Mutating a minibinder against a Cytophagales nucleotidyltransferase domain protein

A phenylalanine projects from a helix of the target, a nucleotidyltransferase domain-containing protein from Cytophagales, into a cluster of nonpolar side chains on a three-helix, 74-residue minibinder.

Target sequence: MQTLHFDAQGHLVPYDLIATDWESFVETFGWNDHRLELIELLHSLLNDINKLSIRSLTLWIDGSFVTKKEKPNDLDVVFVLPKIIHHQFEKDLRLLKNQFARLDVYFVRMIDERERDHFLYVSDRAEWLFQFTMTKPDRVTRRKFPKGFIQITWNNESTLKLT

Starting binder: SFEELEEIIVDFHKKLYDRRVEAEDIDDIRDELFSMVDDKVEEIAEEFPEVAEEAKERLENVLNGRIRMWKKAQ

Predicted complex (target, then binder):
């Protein structure tokens, strides 16, 4: 069980991608009924993705949900999937995105370093690293503040292990 | 390396969303970015020579698309 750390503004530290597991994520961010409801929606989505028999899955969790905000409006998630898996299940993934309106779901195609298209993944990853390590602009001051965000990976040959 | 290219693109996004950036600054930001991308792609091409020119063109198209989205949001 990994302990996650926050700065004085309630943002994850370090201001980077932070690898953790599902259990640590739920324990850290599921402290009230509102948050648990969003986690249950994510859990349902992960179960549906698991039915596609994907052998490994990387998930990025971002936004105000992965801060100390008491009632975040939604849960921002990015599924990082190999290009061939995304292509194979493109229609199913699009339907799943549409089914989960309170989850802000996005898909990123991971492209192997040796493929000609790898630069597209580098560009996509860079854009998400920028977006996920900064808050949205404050409505009044327009300031952005640094924050960390969450990565969870289920590896090779393993079925997703959810509660 | 690809990690260095990633850093260049992350820095581009940070510059693009700096509150002091105006529409008249964007051409200079784009020109600096593409110069840095060109240099880094040339370094990468030593290992992947057949891909570098096409990869550069596709990357530039994506980055120009992000600049267009930024302009629409202003």
């Amino acid at each position: 069980m990994q302990t996650l750390h926050f700065d004085a503004q309630g943002h994850l530290v370090p201001y980077d991608l932070i690898a953790t597991d599902w259990e640590s994520f739920v324990e850290t961010f599921g402290w009230n009924d509102h948050r648990l409801e969003l986690i249950e929606l994510l859990h349902s989505l992960l179960n549906d993705i698991n039915k596609l028999s994907i052998r490994s899955l990387t998930l990025w969790i971002d936004g105000s949900f992965v801060t100390k905000k008491e009632k975040p409006n939604d849960l921002d998630v990015v599924f990082v999937l190999p290009k061939i898996i995304h292509h194979q299940f493109e229609k199913d993934l699009r339907l799943l995105k549409n089914q989960f309106a309170r989850l802000d779901v996005y898909f990123v195609r991971m492209i192997d370093e040796r493929e000609r298209d790898h630069f597209l993944y580098v560009s996509d990853r860079a854009e998400w690293l920028f977006q996920f390590t900064m808050t949205k602009p404050d409505r009044v001051t327009r300031r952005k503040f640094p924050k960390g965000f969450i990565q969870i990976t289920w590896n090779n040959e393993s079925t997703l292990k959810l509660t | 390396s690809f990690e260095e290219l990633e850093e260049i693109i992350v820095d581009f996004h940070k510059k693009l969303y700096d509150r002091r950036v105006e529409a008249e600054d964007i051409d200079d930001i784009r020109d600096e970015l593409f110069s840095m991308v060109d240099d880094k792609v040339e370094e990468i091409a030593e290992e992947f020579p057949e891909v570098a020119e096409e990869a550069k063109e596709r990357l530039e198209n994506v980055l120009n698309g992000r600049i267009r989205m930024w302009k629409k949001a202003q």

That residue is the target's Phe119. The binder's first helix runs past it, along target Val122, Arg125, Ala126 and Leu129, to Phe130. Residues numbered above 100 belong to the target, and all others to the binder. Every structure and every effect on binding described here comes from computation, not experiment. Each round mutates the running best, and only improvements are carried forward.

Round 1. Leu5 to Thr and Arg19 to Gln both alter helix 1, where Leu5 rests against target Phe119 and Val122 and Arg19 has no lasting target contact. The change is predicted to hurt binding. No reliable bound structure emerges; the shorter, more polar threonine may cover this nonpolar patch poorly, though either mutation could be responsible.

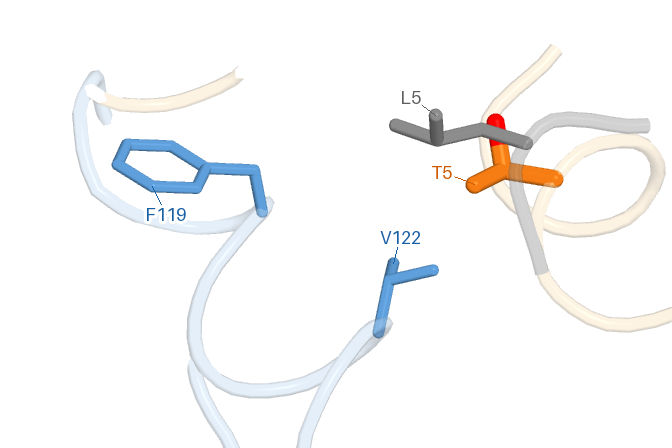
Leu5 to Thr beside target Phe119 and Val122, with the old side chain gray, the new one orange and target residues blue. These views use one predicted model apiece and draw its polar contacts as dashes; the description keeps to bonds found in a majority of the models.

Round 2. Arg19 to Ile comes with Ile44 to Gln, in helix 2, where the isoleucine touches target Phe119. This variant's predicted binding is weaker than that of the running best. Its placement is uncertain. A polar amide may disturb the cluster around Phe119, but both rounds so far also remove Arg19.

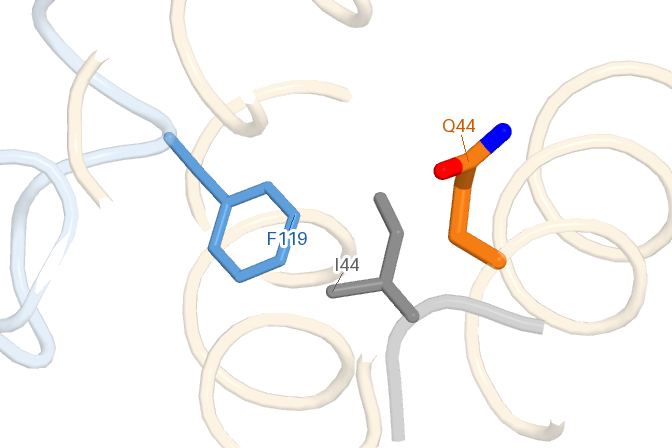
Ile44 to Gln near target Phe119, with the variant laid onto the earlier pose.

Round 3. His13 to Lys replaces a helix 1 ring lying against target Glu127 and Phe130, and Val51 to Glu replaces a helix 3 neighbor of Phe119. Swapping these in is expected to leave a weaker binder. The complex cannot be modelled reliably; a charge beside Phe119 and the loss of the histidine ring are both plausible costs.

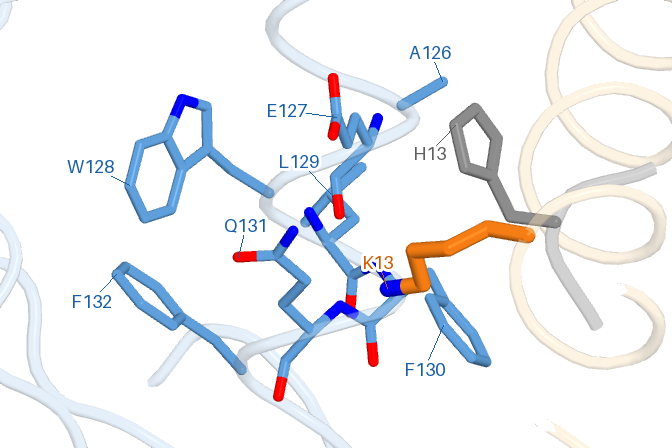
His13 to Lys, laid onto the earlier pose, beside target residues Ala126 through Phe132.

Round 4. The mutations are Arg20 to Ile, Asp31 to Glu and Arg58 to His, one per helix. Only Arg58 steadily touches the target, through a salt bridge to Asp117 and contact with Leu120. Together they greatly strengthen predicted binding and become the running best. The binder shifts: His58 meets target Phe119 and Ser123, Ile9 reaches Phe119, Tyr17 reaches Lys144 and Val21 reaches Arg142, while Glu54 loses its salt bridge to Arg116. The compact histidine may let the binder seat better, although its effect is not isolated.

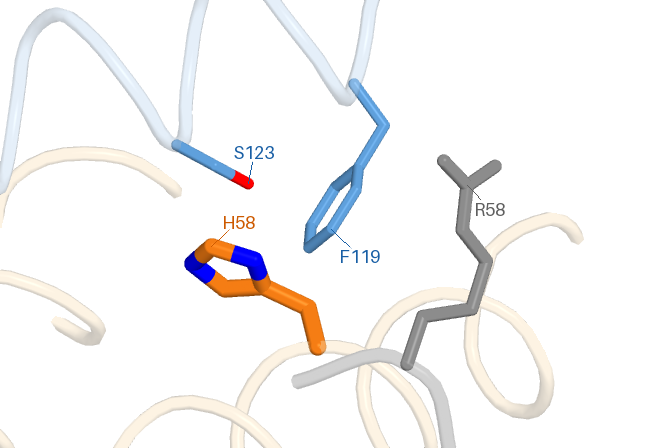
Arg58 to His beside target Phe119 and Ser123, with the old binder laid onto the new pose.

Round 5. Phe2 to Tyr and Ile9 to Lys change helix 1, where Phe2 touches target His118 and Val122, and Ile9 touches Phe119 and Ala126. The change badly hurts predicted binding. No dependable bound arrangement remains, perhaps because lysine brings a charge into a nonpolar contact, where shedding water is costly.

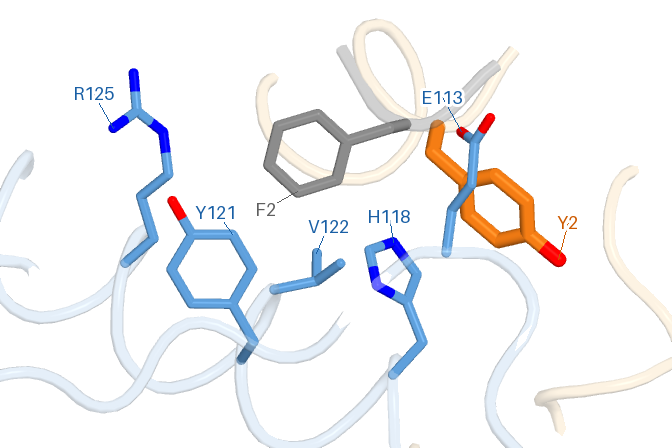
Phe2 to Tyr, laid onto the earlier pose, near target Glu113, His118 and Val122.

Round 6. His13 to Tyr enlarges the ring against target Glu127 and Phe130, while Arg66 to Leu replaces a helix 3 residue that only grazes Phe130. Modelled binding for this variant is far weaker than that of the running best. Its contacts are uncertain, but tyrosine may be too large for the histidine's place.

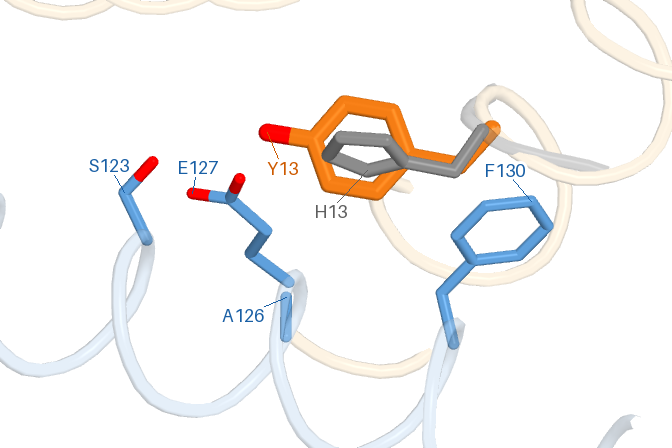
His13 to Tyr among target Ser123, Ala126, Glu127 and Phe130.

Round 7. Val10 to Phe and Tyr17 to Gln both lie in helix 1. Val10 touches target Ala126 and Leu129; Tyr17 touches Phe130 and Lys144 and hydrogen-bonds to the Arg142 backbone. Swapping in the pair is predicted to leave about as good a binder, so neither is kept. Phe10 reaches Leu129 and Phe130, while Gln17 retains only Phe130. A gain at one position may offset a loss at the other.

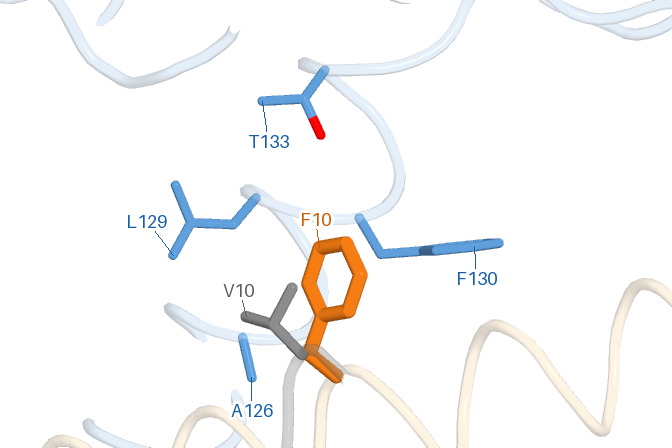
Val10 to Phe beside target Ala126, Leu129, Phe130 and Thr133.

Round 8. Phe2 to Trp enlarges the ring on target His118 and Val122, and Ala55 to Val enlarges a helix 3 contact with Phe119. The pair leaves computed binding essentially unchanged. Trp2 adds Phe119 and Val55 keeps it, but binder Leu5, Ile9 and His58 lose it, suggesting that the extra bulk merely redistributes contact.

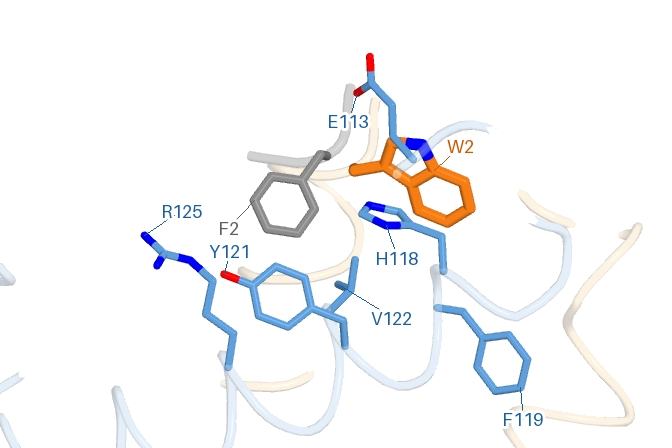
Phe2 to Trp near target His118, Phe119 and Val122.

Round 9. Ile9 to Leu, Tyr17 to Gln and Val21 to Ala run along helix 1. Ile9 touches target Phe119 and Ala126, Tyr17 engages Phe130, Arg142 and Lys144, and Val21 touches Arg142. The change hurts predicted binding. Leu9 keeps its partners and adds Ser123, but Gln17 holds only Phe130 and Ala21 falls out of contact. Releasing the target loop that carries Arg142 and Lys144 is a likely cost.

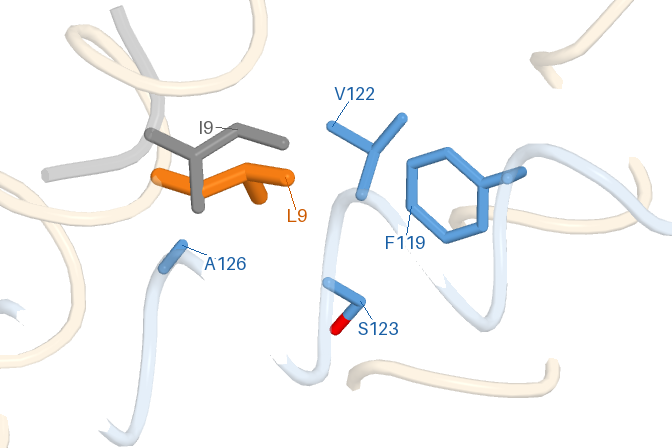
Ile9 to Leu among target Phe119, Val122, Ser123 and Ala126.

Round 10. Leu5 to Gln alters the contact with target Phe119 and Val122, and Val10 to Tyr the contact with Ala126 and Leu129. This variant's predicted binding is on par with that of the running best. Gln5 keeps only Phe119, while Tyr10 lies against Leu129 and Phe130 and hydrogen-bonds to target Thr133. Position 10 again seems to have room for a ring, which may compensate for any loss at position 5.

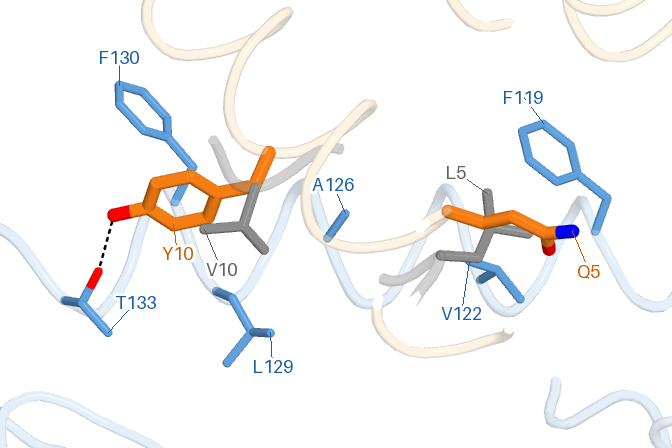
Val10 to Tyr and Leu5 to Gln with target Phe119, Val122, Leu129, Phe130 and Thr133.

Round 11. Val51 to Ala and Glu54 to Asp shorten helix 3 side chains that both touch target Phe119. Swapping them in is expected to leave a much weaker binder. With no trustworthy structure to inspect, a reasonable guess is that the trimming leaves Phe119 poorly covered.

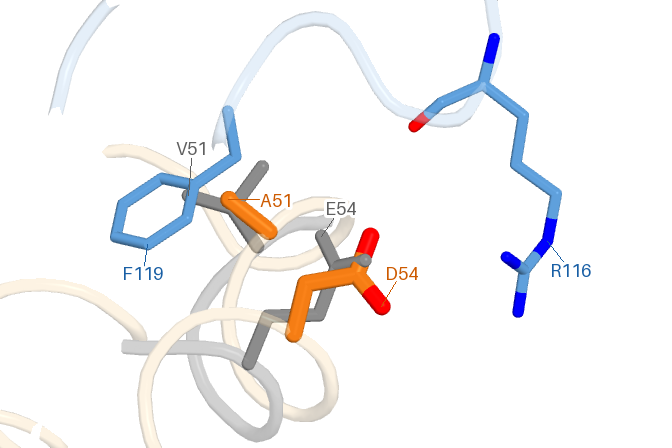
Glu54 to Asp and Val51 to Ala near target Arg116 and Phe119.

Round 12. Phe2 to Ile, His13 to Leu and Glu54 to Phe come together. Phe2 touches target His118 and Val122, His13 touches Glu127 and Phe130, and Glu54 touches Phe119. The trio sharply weakens predicted binding, and the binder finds no convincing placement. Every His13 replacement has now accompanied a loss, suggesting that a small polar ring suits that spot, though none was made alone.

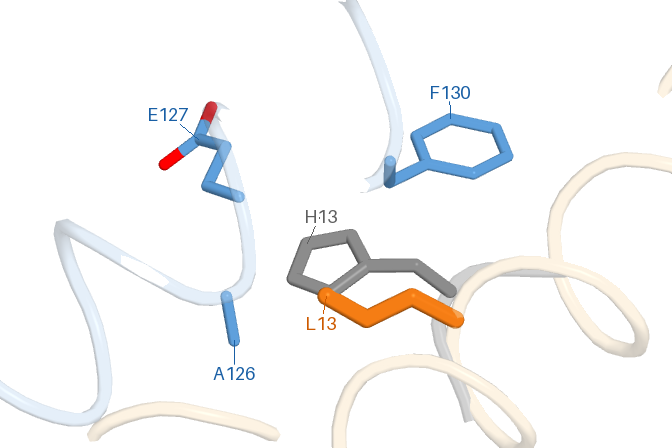
His13 to Leu, laid onto the earlier pose, beside target Ala126, Glu127 and Phe130.

Round 13. Leu5 to Phe enlarges the residue against target Phe119 and Val122, while Ile20 to Tyr changes one without a steady partner. The change is computed to hurt binding. Phe5 keeps the same neighbors and Tyr20 stays clear of the target. Binder Arg66 gains a salt bridge to Glu127, but Glu6 loses Ala126, Ile9 loses Phe119 and Val21 loses Arg142, so the added bulk may nudge helix 1 out of place.

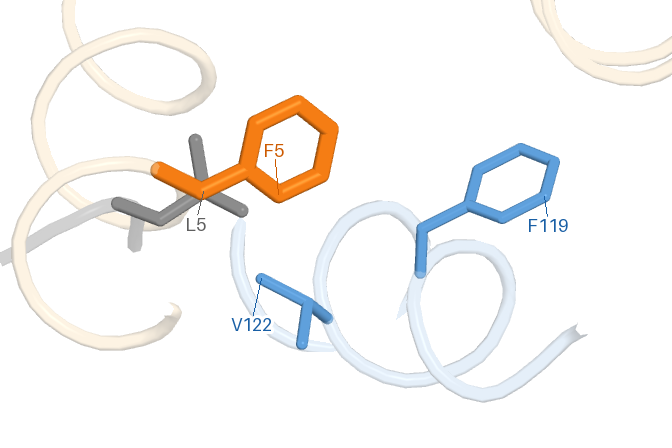
Leu5 to Phe beside target Phe119 and Val122.

Round 14. Glu6 to Ala is paired with Ala55 to Thr. Glu6, in helix 1, forms a salt bridge with target Arg125 and touches Ala126 and Leu129; Ala55 touches Phe119. Predicted binding here is weaker than that of the running best. The binder moves, leaving Ala6 on Val122 and Thr55 just brushing Phe119. The lost salt bridge may have held helix 1 in register.

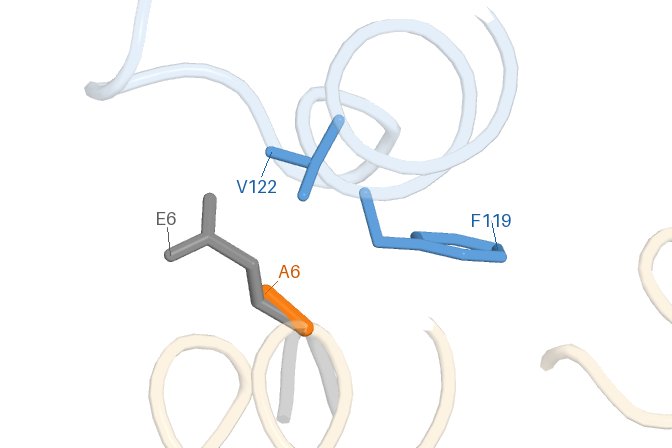
Glu6 to Ala near target Phe119 and Val122, with the old binder laid onto the new pose.

Round 15. Glu54 to Asp and Arg66 to His alter helix 3, where Glu54 touches target Phe119 and Arg66 grazes Phe130. Swapping them in is predicted to give a stronger binder, which becomes the running best. Asp54 keeps Phe119, though Ala55 loses it, and His66 settles against Phe130, where contact between rings may explain the gain. Since Asp54 is acceptable here, Val51 to Ala becomes the likelier culprit in round 11.

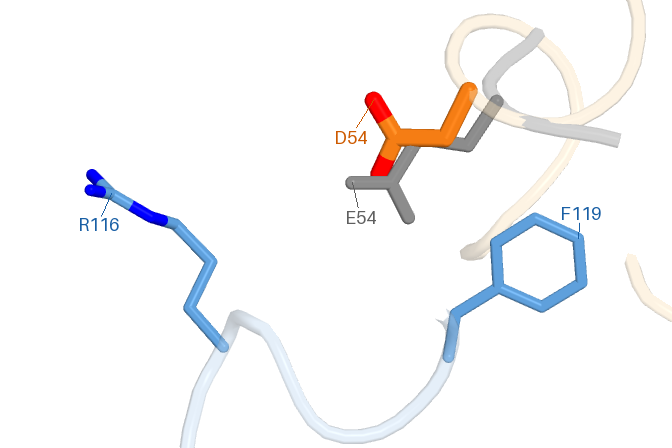
Glu54 to Asp near target Arg116 and Phe119.

Round 16. The mutations are Val10 to Asp, Val51 to Ile and His58 to Val. Val10 touches target Ala126 and Leu129, Val51 and His58 touch Phe119, and His58 now hydrogen-bonds to Ser123. Together they greatly weaken modelled binding, leaving no reliable complex. Aspartate puts a charge on a nonpolar patch and valine's side chain cannot hydrogen-bond to Ser123; either could matter, as could crowding at position 51.

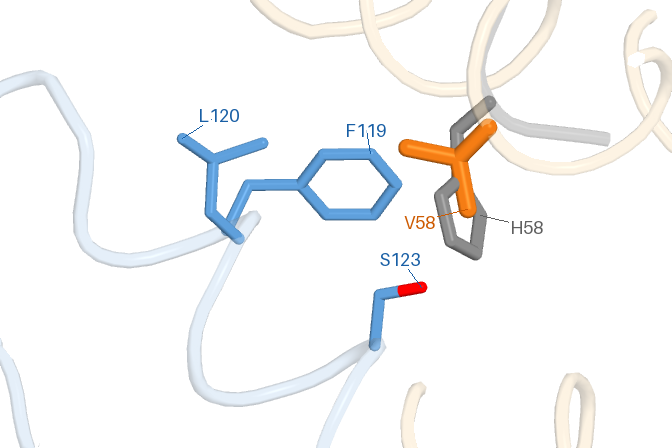
His58 to Val, laid onto the earlier pose, beside target Phe119, Leu120 and Ser123.

Round 17. Glu6 to Ser removes the charge paired with target Arg125, and Tyr17 to Phe takes the hydroxyl off a ring touching Phe130 and Lys144. The change hurts predicted binding. The binder shifts, with Ser6 on Val122, Phe17 keeping only Phe130, and Phe2 leaving His118 and Val122 for Arg116. The resemblance to round 14 points toward the loss of Glu6.

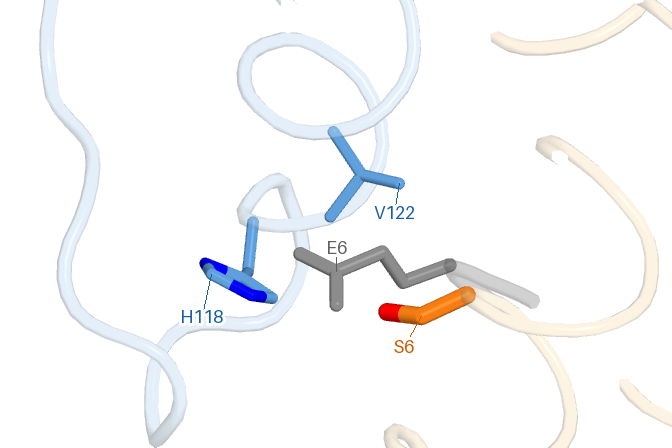
Glu6 to Ser near target His118 and Val122, with the old binder laid onto the new pose.

Round 18. Glu6 to Ser again removes the partner of target Arg125, this time with Leu59 to Phe, at a helix 3 position lacking steady target contact. This variant's computed binding is far weaker than that of the running best. A similar shift puts Ser6 on Val122, and Phe59 only skims Ser123. The contacts do not explain why this loss is larger.

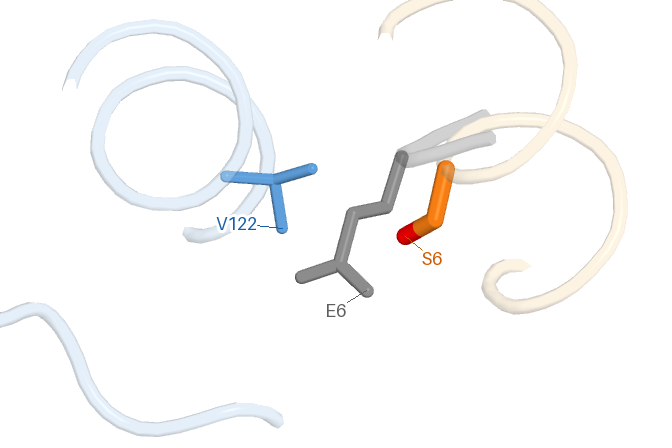
Glu6 to Ser beside target Val122, with the old binder laid onto the new pose.

Round 19. Glu22 to Asp and Ala23 to Val sit in the loop after helix 1, where neither original residue steadily touches the target. The pair strengthens predicted binding and is kept. Asp22 forms a salt bridge with target Arg143, and Val23 brushes Arg142. Nearby, Val21 meets Arg143, while Tyr17 gains Met134 and a hydrogen bond to the Lys144 backbone. The shorter acid may place its charge better, helping this end of the binder settle against the target's loop.

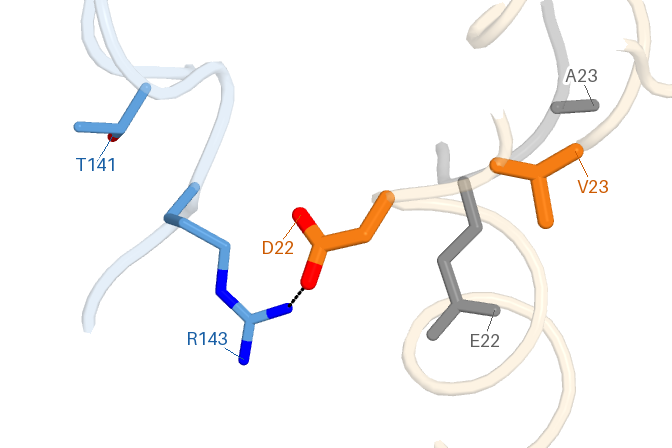
Glu22 to Asp and Ala23 to Val beside target Thr141 and Arg143.

The best design overall is the one from round 19: SFEELEEIIVDFHKKLYDRIVDVEDIDDIREELFSMVDDKVEEIAEEFPEVAEDAKEHLENVLNGHIRMWKKAQ

It carries Arg20 to Ile, Asp31 to Glu and Arg58 to His from round 4, Glu54 to Asp and Arg66 to His from round 15, and Glu22 to Asp and Ala23 to Val from round 19. Its predicted binding is far stronger than that of the starting design, and its interface is modelled with confidence.

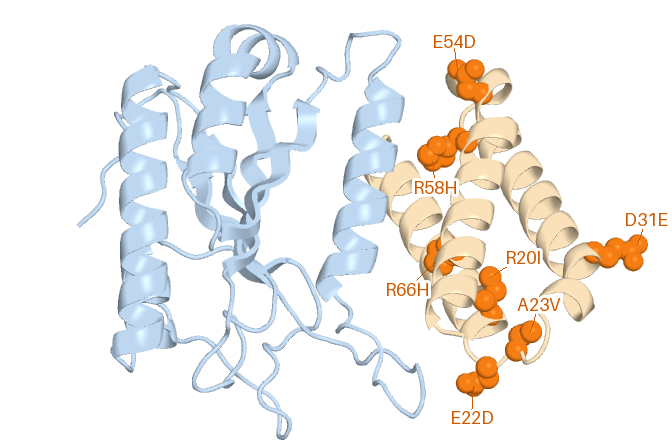
The whole final complex, with the target pale blue, the binder pale orange and side chains that differ from the start as orange spheres.

The predictions favor a binder that follows the target's helix from Phe119 to Phe130 and also engages the loop beyond. Because mutations always came in groups, the preferences at single positions are inferences. On helix 1 they favor an aromatic ring at position 2, leucine at 5, a glutamate at 6 for target Arg125, a nonpolar side chain at 9 and histidine at 13, while position 10 accepts valine or an aromatic ring. On helix 3 they favor valine at 51 against Phe119, and histidines rather than long arginines at 58 and 66, facing Ser123 and Phe130. At the target's loop they favor Tyr17, Val21 and an aspartate at 22 for Arg143.

The predictions disfavor designs that put charges at positions 9, 10 or 51, shrink Val51, replace His13 or give up the Glu6 salt bridge. Extra bulk around target Phe119 brings no predicted gain, so that ring appears best served by close-fitting side chains of moderate size.